Mutations in a nanobody against the methyltransferase RumA

The target is 23S rRNA (uracil-5-)-methyltransferase RumA from the Bacteroidota/Chlorobiota group, possibly one domain of it: MVNLVTSEDRPELVRELSDALLEAFPAITTVINNINDRPTPTAVGRYEHILHGPGYITDHIGPYEFEIGANAFFQTNTRQAERLYDVARRYAEIQAGDTLYDLYCGVGTLTLFLSDKASNVLGIELSEVAIGNARQNAKKNGVKNVDFLQGDIQEVFKEEVVSRHGMPDCLITDPPRAGMHPDVVDQLNKLKVPKMVYVSCNSATMARDLKKLNEVYCIEEIQPVDMFPQTYHIETVARLRLK

The starting nanobody, numbered sequentially along the chain, is: QVQLVESGGGPVEAGGSLRLSCAASGRTFDVDVFAWFRQAPGKEREFLSVLMWEDGATSIADSVKGRFTMSRDPAKITVYLQMNGLKPEDTAVYYCAATERRLARFFAGPGAYLDWGQGTQVTVSS

Here is the predicted structure of the unmutated complex.
């Protein structure tokens, strides 16, 4: 049985995700959808910011400051991204003392959003531009428990890195549309991380990766988030736990 | 890597129109988001518009809403900025940018964008 948790009733979204999961996991006999309509904290919507004139403002996601768009389009996307990150945070269940890894960390927004609960965090990202911005975002926000590594995840995420940075208690992965490289999935199955969260923009590659991860991990919950309500832009968060 | 090439800039009289093009090539598979920015002399880059590649959905900055529109041609992997009712204050270098959706969830300033074109000059005379 797979539990699809949504913040509102979205039958087309649930059906598409269910179809991808059933194709990838023929042994699934039941897919259910639970609607969890819980208010998001309003701290991000505070107006403690200076308008920059170039069409964006400095504002907050949780306790962290970012440059976000000032018009209604950016305000809607910021709220949906905040909901996405709240789901990821809830699924991660980070405890004091936990070591957190963030694979495909991008510009570090989710990395920083989760960092206040963790003892130390390692972010890994291929793009030199993205990782440079991630380091700057950490510095701007006074976050000191995060390290960032630039490189191909399948080449960097190996035993040497784990030995140097510690065994992860929790791992977040947020891969591009292609999903994770098979070697990264293999390494995750080898590593046996107690708590894992998979954030995806592509349900088909997510389902492929989850099928292989399910050899070692239970897939406990999956929540799709509509990132842009006027269009069909779905981000999906999966909660995984070691069997 | 994605290469972005802007074209269609040039001089135009106030009240006139221009259509800018930005052609993308290279490793475009993971590119989900295109945007237009502009930079006037002595100013920071200003966000103008964003387009979600998969469905063509767009958003336009309030400062140019009603005058500028963004569109795409999927067959050519090209985005456009149609600029109408041009004013002297629209004089700037116009940049095309591209990124992955996971990086641009906030669509915040230029730091979320991985790939940039070289820019095309638009000059609006009074």
């Amino acid at each position: 049985m797979v539990n699809l948790v949504t913040s509102e009733d979205r039958p087309e979204l649930v059906r598409e995700l269910s179809d991808a999961l059933l194709e990838a996991f023929p042994a699934i006999t039941t897919v259910i959808n639970n609607i969890n309509d819980r208010p998001t904290p309003t701290a991000v919507g505070r107006y403690e910011h200076i308008l920059h004139g170039p069409g964006y403002i400095t504002d907050h996601i949780g306790p962290y400051e970012f440059e976000i768009g000032a018009n209604a389009f950016f305000q809607t996307n910021t709220r949906q991204a905040e909901r996405l990150y709240d789901v990821a945070r809830r699924y991660a269940e980070i405890q004091a003392g936990d070591t957190l890894y963030d694979l495909y960390c991008g510009v570090g927004t989710l990395t920083l959003f989760l960092s206040d609960k963790a003892s130390n965090v390692l972010g890994i990202e291929l793009s030199e531009v993205a990782i440079g911005n991630a380091r700057q975002n950490a510095k701007k926000n006074g976050v000191k428990n995060v390290d960032f590594l630039q490189g191909d995840i399948q080449e960097v995420f190996k035993e040497e890195v784990v030995s140097r940075h510690g065994m992860p208690d929790c791992l977040i992965t947020d891969p591009p549309r292609a999903g994770m490289h098979p070697d990264v999935v293999d390494q995750l199955n080898k590593l046996k991380v107690p708590k894992m969260v998979y954030v995806s923009c592509n349900s088909a590659t997510m389902a492929r990766d989850l099928k292989k991860l399910n050899e070692v991990y239970c897939i406990e919950e999956i929540q799709p988030v509509d990132m842009f309500p006027q269009t069909y832009h779905i981000e999906t968060v999966a909660r995984l736990r070691l069997k | 890597q994605v290469q972005l090439v802007e074209s269609g800039g040039g001089p135009v009289e106030a009240g006139g129109s221009l259509r800018l093009s930005c052609a993308a090539s290279g490793r475009t598979f993971d590119v989900d988001v295109f945007a237009w920015f502009r930079q006037a002399p002595g100013k920071e880059r200003e966000f103008l518009s964003v387009l979600m590649w998969e469905d063509g959905a767009t958003s336009i900055a309030d400062s140019v809403k009603g005058r500028f529109t963004m569109s795409r041609d999927p067959a050519k992997i090209t985005v456009y900025l149609q600029m109408n009712g041009l004013k002297p204050e629209d004089t700037a270098v116009y940049y095309c940018a591209a990124t992955e959706r996971r990086l641009a969830r906030f669509f915040a300033g230029p730091g979320a964008y991985l790939d940039w074109g070289q820019g095309t000059q638009v000059t609006v005379s009074s």

All structures and effects described here come from computation, not from experiment.

In the first trial, Phe107His+Gly111Ser is predicted to be harmless, but no improvement. Both positions are in the binder's CDR3. His107 trades packing on the target's Phe74 and Asn77 for packing on Phe66 and hydrogen bonds to Glu67 and Thr109, while Ser111 also bonds to Glu67. The gains and losses seem to cancel, and the starting design remains the current lead.

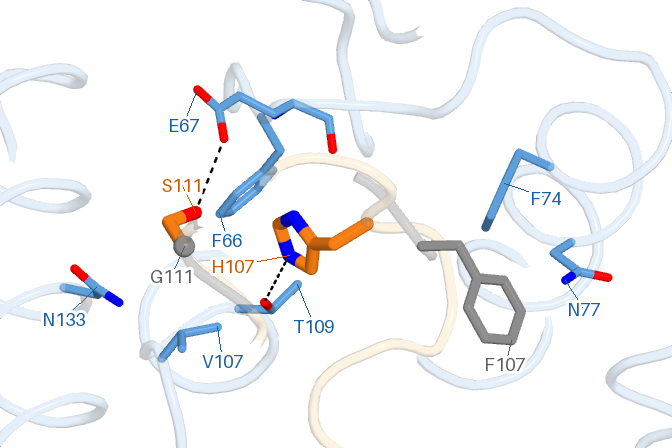
Phe107His+Gly111Ser near the target's Phe66, Glu67 and Phe74, with old side chains gray, new ones orange and target residues blue. Only one of the repeated predictions is pictured each time, with dashes for its possible hydrogen bonds; a bond that most other predictions lack is treated as absent in the text.

Ser59Lys+Pro110Arg is likewise predicted to be neutral. In CDR2, Lys59 rests on the target's Phe73 as the serine did. In CDR3, Arg110 gives up the proline's contact with the target's Tyr56 and finds no steady partner. Neither new charge forms a salt bridge, and the pair is dropped.

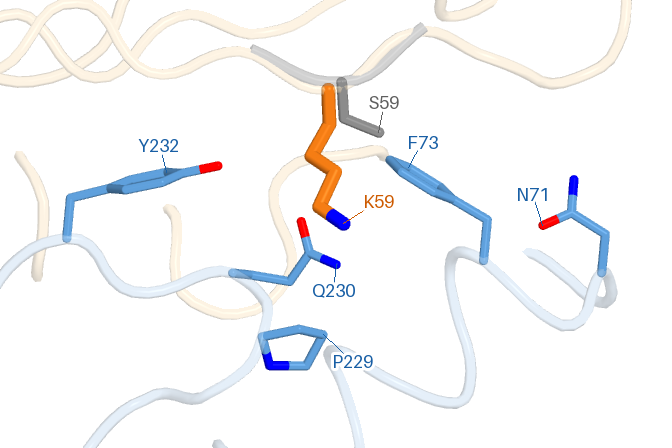
Ser59Lys beside the target's Asn71 and Phe73.

Gly111Leu+Leu114Val is predicted to be helpful. Leu111 keeps the glycine's backbone hydrogen bond to the target's Asn133 and adds packing on Asn133 and Gln136. Val114 touches the target's Val129 as well as Ala130. Fuller coverage of this helix probably explains the gain, though the credit cannot be divided. This design becomes the current lead.

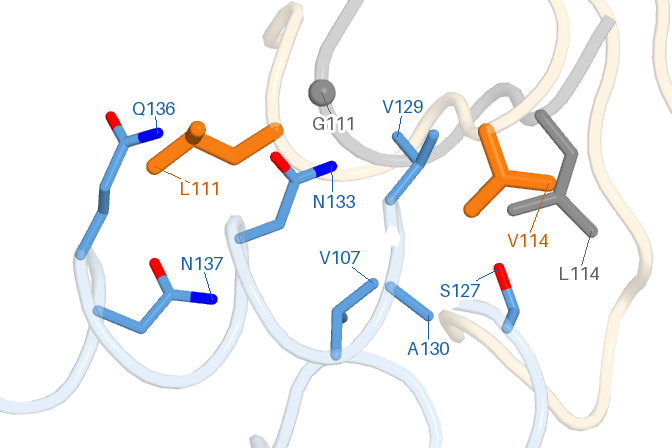
Gly111Leu+Leu114Val with the target's Val129, Ala130, Asn133 and Gln136.

Leu103Phe, alone in CDR3, is predicted to be helpful. The leucine packed on the target's Gly106 and made a backbone hydrogen bond with Val107. The phenylalanine packs on both and reaches Ala130, so a broad ring appears to suit this patch of small side chains. The binder's neighboring Arg102 also gains hydrogen bonds to the backbone of the target's Tyr104 and Asp174. Phe103 is carried forward.

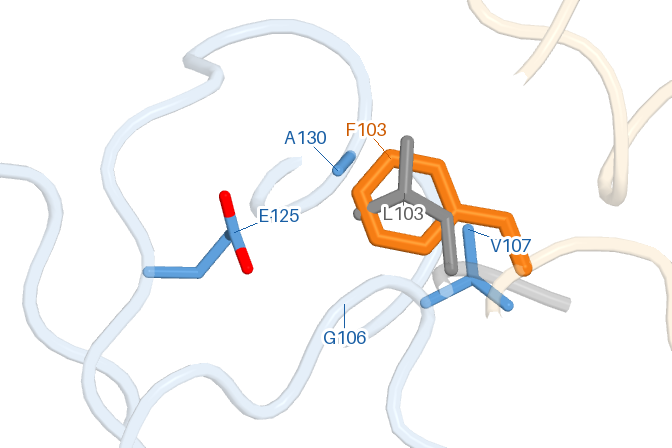
Leu103Phe among the target's Gly106, Val107, Glu125 and Ala130.

For Asp30Tyr+Val50Leu, the predicted effect is harmful. In CDR1, Tyr30 packs on the target's Pro176 and Ala178, where the aspartate made only glancing contact. In CDR2, Leu50 keeps the valine's contact with the target's Phe74 but loses Phe73, and the binder's Arg102 leaves the target's Pro175. These losses may outweigh the new packing, and neither mutation is kept.

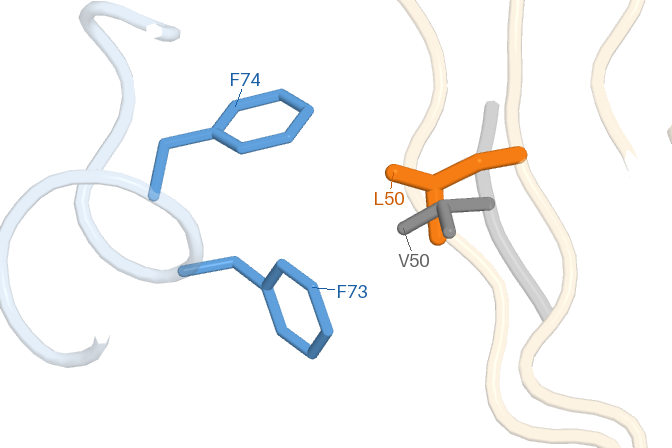
Val50Leu next to the target's Phe73 and Phe74.

Val31Thr+Ser59Leu+Phe107Pro is predicted to be very harmful. Beforehand, Val31 in CDR1 had no steady partner, Ser59 lay on the target's Phe73, and Phe107 only grazed Phe74. The mutant cannot be placed on the target with confidence, so there are no new contacts to explain the result. The current lead stands.

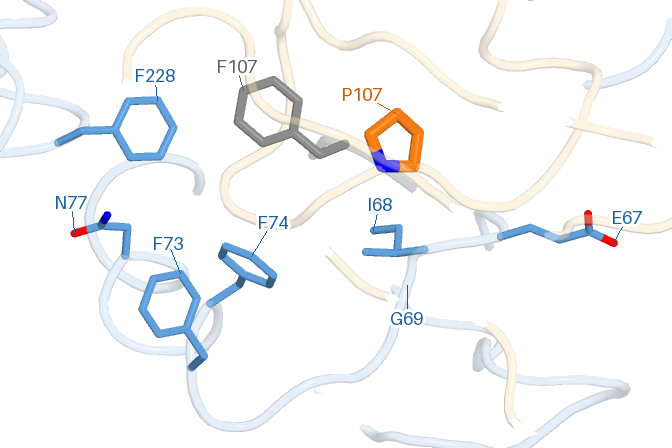
Phe107Pro near the target's Phe73, Phe74 and Asn77.

Phe106Glu+Phe107Lys is predicted to be harmful. The binder's Phe106 sat in a largely nonpolar site formed by the target's Ile61, Ile68, Thr78, Ala81, Tyr85 and Thr109. Glu106 hydrogen-bonds to Tyr85 but no longer packs on it, Ala81 or Thr109, while Lys107 lies against the target's Phe66. Putting a charge in place of that well-packed ring is a plausible cost, and the pair is rejected.

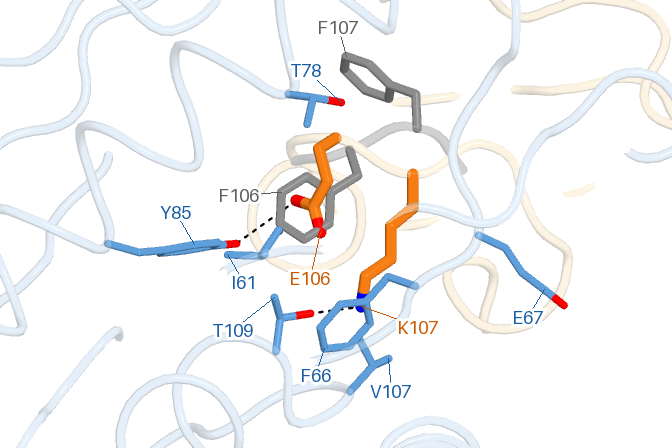
Phe106Glu+Phe107Lys with the target's Ile61, Phe66, Thr78 and Tyr85.

Arg105Asn, a single CDR3 mutation, is predicted to be strongly harmful. The arginine packs along the target's Leu84, Tyr85 and Met227 and forms salt bridges with Asp174 and Glu235. The short, neutral asparagine manages only a hydrogen bond to Tyr85 and contact with Met227. The site seems to need both length and positive charge, so Arg105 stays.

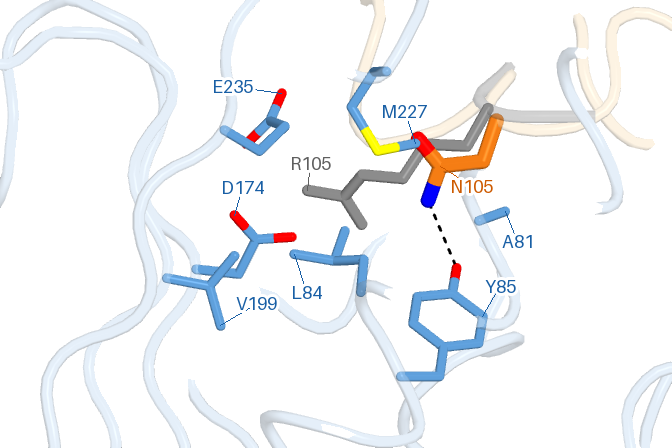
Arg105Asn among the target's Tyr85, Asp174, Met227 and Glu235.

Phe107Thr is predicted to be harmless. The phenylalanine only brushed the target's Phe74, and the threonine touches Glu67 and Ile68 just as lightly. The ring evidently contributes little here, but with nothing gained the current lead is unchanged.

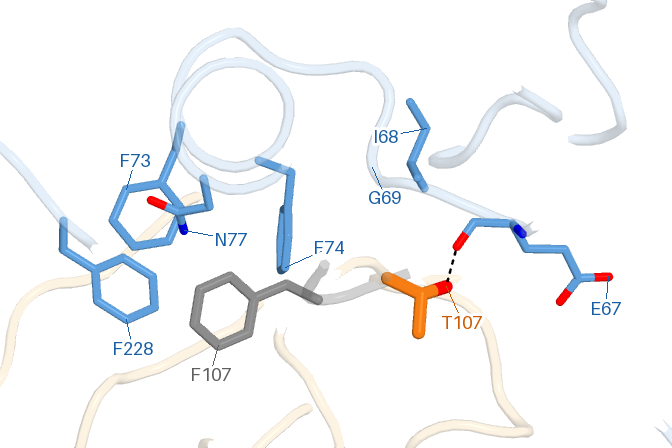
Phe107Thr near the target's Glu67, Ile68 and Phe74.

The prediction for Arg105Tyr+Ala108His is harmful. Tyr105 preserves packing on the target's Leu84 and Met227 and hydrogen-bonds to Glu235, but cannot form the arginine's salt bridges. His108, also in CDR3, contacts the target's Phe74 where the alanine met Ile68. The missing charge is the likelier cause, and both are discarded.

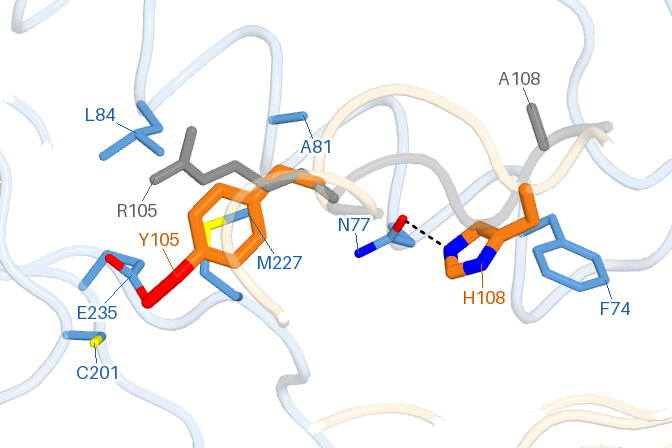
Arg105Tyr+Ala108His with the target's Phe74, Leu84, Met227 and Glu235.

Asp30Tyr+Leu111Ile is also predicted to be harmful. Tyr30 packs on the target's Pro176, and the binder's Arg102 again loses the target's Pro175. Ile111 holds on to the target's Asn133 but, branching closer to the backbone, misses the leucine's contact with Gln136. Either mutation could be responsible, and neither is kept.

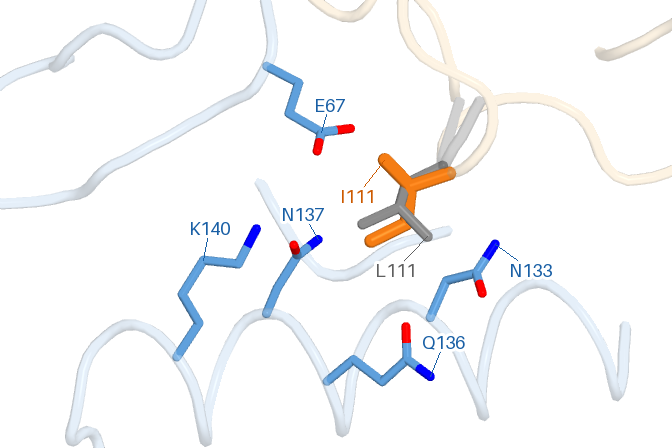
Leu111Ile beside the target's Asn133 and Gln136.

Ser59Leu+Ala108Gly+Gly109Ala is predicted to be helpful. None of the new residues has a steady target contact: Leu59 leaves the target's Phe73, Gly108 leaves Ile68, and Ala109 loses a faint touch on Tyr56 and Glu67. The binder shifts, releasing its framework from the target's Pro54, while its Met52 and Asp55 in CDR2 engage the target's His233 and its Arg101 bonds to the backbone of Ile234. The benefit may lie in this repositioning, and all three join the current lead.

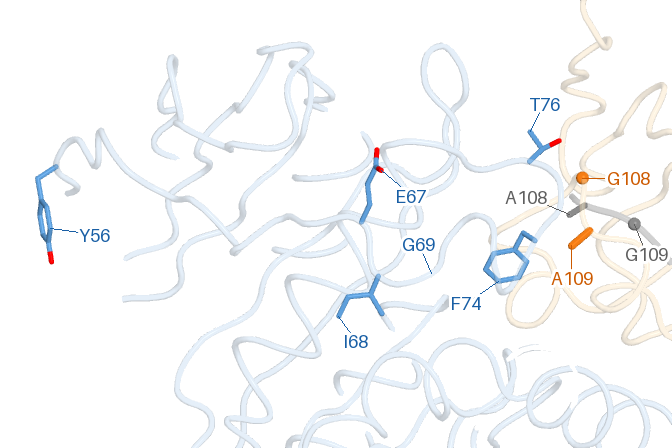
Ala108Gly+Gly109Ala near the target's Tyr56, Glu67 and Ile68.

Asp32Glu+Arg101Gln+Arg105Gly is predicted to be severely harmful. Glu32 in CDR1 forms a salt bridge with the target's Arg177, which the aspartate hardly reached. However, Gln101 loses the arginine's contacts with the target's His233, Ile234 and Glu235, and Gly105 is left with a backbone hydrogen bond to Thr78. The binder moves, and its Arg102 swaps the target's Glu125 for Glu235. Removing two positive charges from this acidic site probably dominates, and the set is rejected.

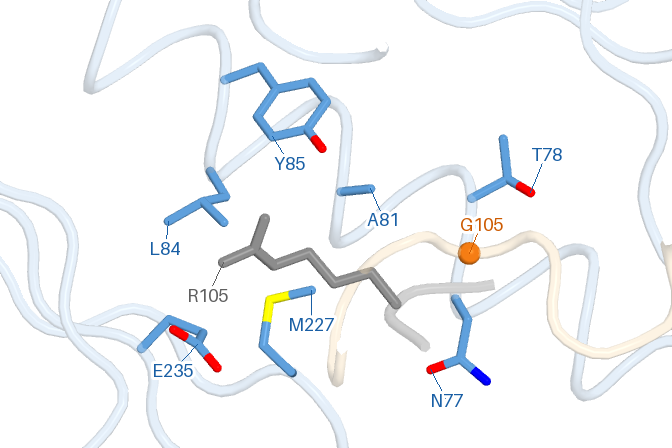
Arg105Gly with the target's Thr78, Leu84, Tyr85 and Glu235.

Arg105Lys+Leu111His is predicted to be harmful. Lys105 keeps the salt bridges to the target's Asp174 and Glu235 but loses Met227. His111 keeps the backbone bond to the target's Asn133, yet packs on Val107 instead of Asn133, Gln136 and Asn137. Charge alone may not replace arginine, although the lost helix packing could equally be the cause. The current lead is retained.

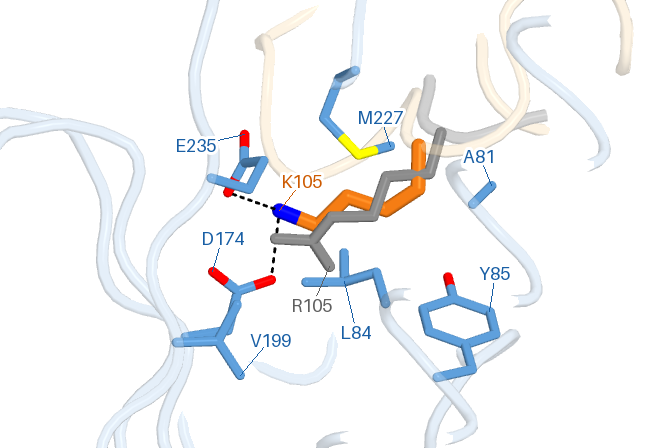
Arg105Lys among the target's Asp174, Met227 and Glu235.

Asp55Ser+Phe107Tyr+Val114Ile is predicted to be very harmful. Ser55 bonds to the backbone of the target's Thr231 instead of to His233. Tyr107 moves from the target's Phe228 to Phe73, Asn77 and His233, while Ile114 keeps the valine's partners. The binder's Glu44 also approaches the target's like-charged Glu67. That repulsion and the loss of the aspartate's bond may contribute, but the contacts do not fully explain so large a setback. All three are dropped.

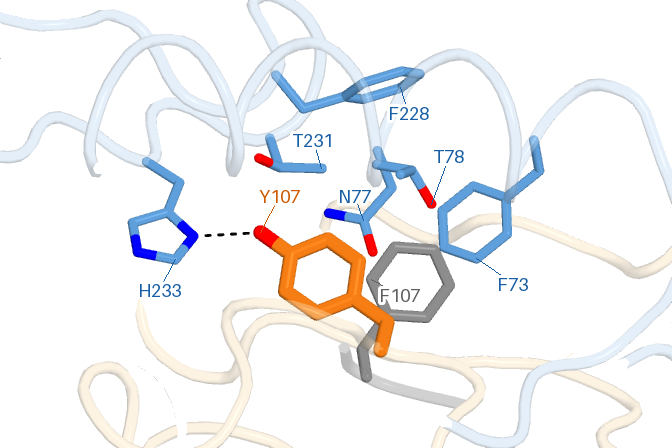
Phe107Tyr near the target's Phe73, Asn77, Phe228 and His233.

Val31Thr+Phe107Pro is predicted to be helpful and is carried forward. Position 31 still has no steady partner, and Pro107 gives up packing on the target's Phe228, so contacts do not account for the gain. Proline may stiffen the loop in a useful shape. Both mutations appeared with Ser59Leu in the very harmful sixth trial, which lacked Gly108 and Ala109, suggesting that their effect depends on the neighboring loop sequence.

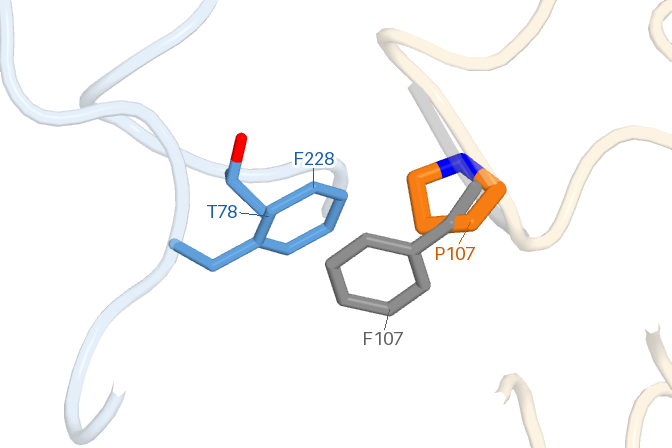
Phe107Pro with the target's Thr78 and Phe228.

Asp55Leu+Phe106Thr is predicted to be strongly harmful. Leu55 packs on the target's Phe228 and Thr231 but cannot make the aspartate's hydrogen bond to His233. Thr106 only skims the target's Thr78, abandoning the ring's packing on Ala81 and Tyr85, and the binder shifts. Either loss could explain the outcome, and the pair is not kept.

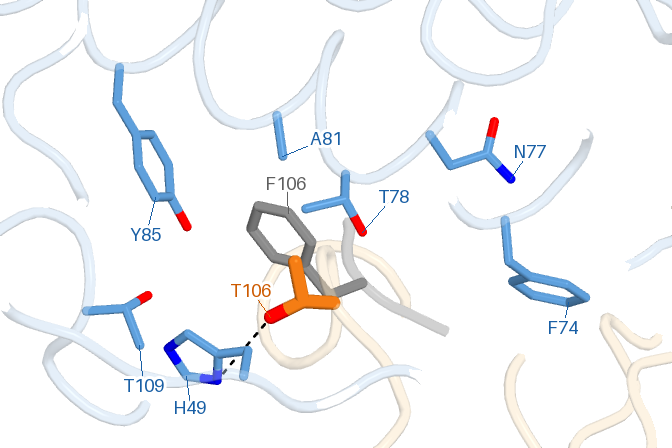
Phe106Thr near the target's Thr78, Ala81 and Tyr85.

The best design overall carries Val31Thr+Ser59Leu+Leu103Phe+Phe107Pro+Ala108Gly+Gly109Ala+Gly111Leu+Leu114Val. It is predicted to be far better than the start, with a confidently modelled interface: QVQLVESGGGPVEAGGSLRLSCAASGRTFDTDVFAWFRQAPGKEREFLSVLMWEDGATLIADSVKGRFTMSRDPAKITVYLQMNGLKPEDTAVYYCAATERRFARFPGAPLAYVDWGQGTQVTVSS

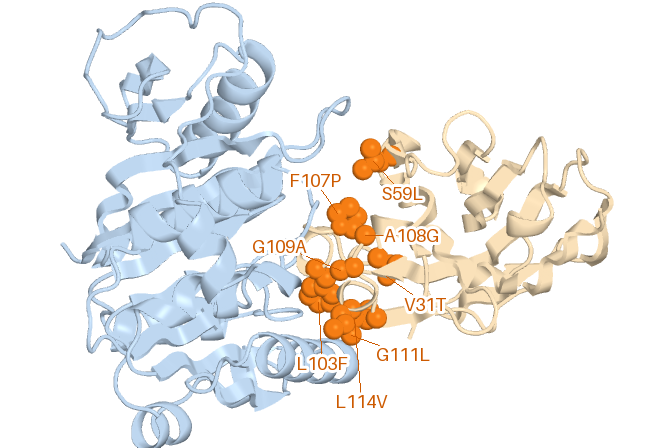
The final complex, with the target pale blue, the binder pale orange and side chains that differ from the start as orange spheres.

The predictions favor a binder whose CDR3 brings long, positive side chains to the target's acidic residues. Arg105 has the clearest support, pairing with the target's Asp174 and Glu235 while packing on Leu84, Tyr85 and Met227. The binder's Arg102 pairs with the target's Glu125, and its Arg101 hydrogen-bonds to Cys201 and His233. Around them, the predictions favor nonpolar packing: Phe103 over the target's Gly106 and Val107, Phe106 on Ala81 and Tyr85, and Leu111 and Val114 along the helix from Val129 to Lys140. Outside CDR3, the binder's Met52 and Asp55 meet the target's His233, and its Asp32 pairs with Arg177.

The predictions argue against replacing Arg105. With less certainty, since these mutations came with others, they also disfavor a polar residue at the binder's position 106, tyrosine at 30, and giving up Asp55 or Leu111. Positions 107 to 109 appear to need no steady target contact, and are best judged together for the loop shape they allow.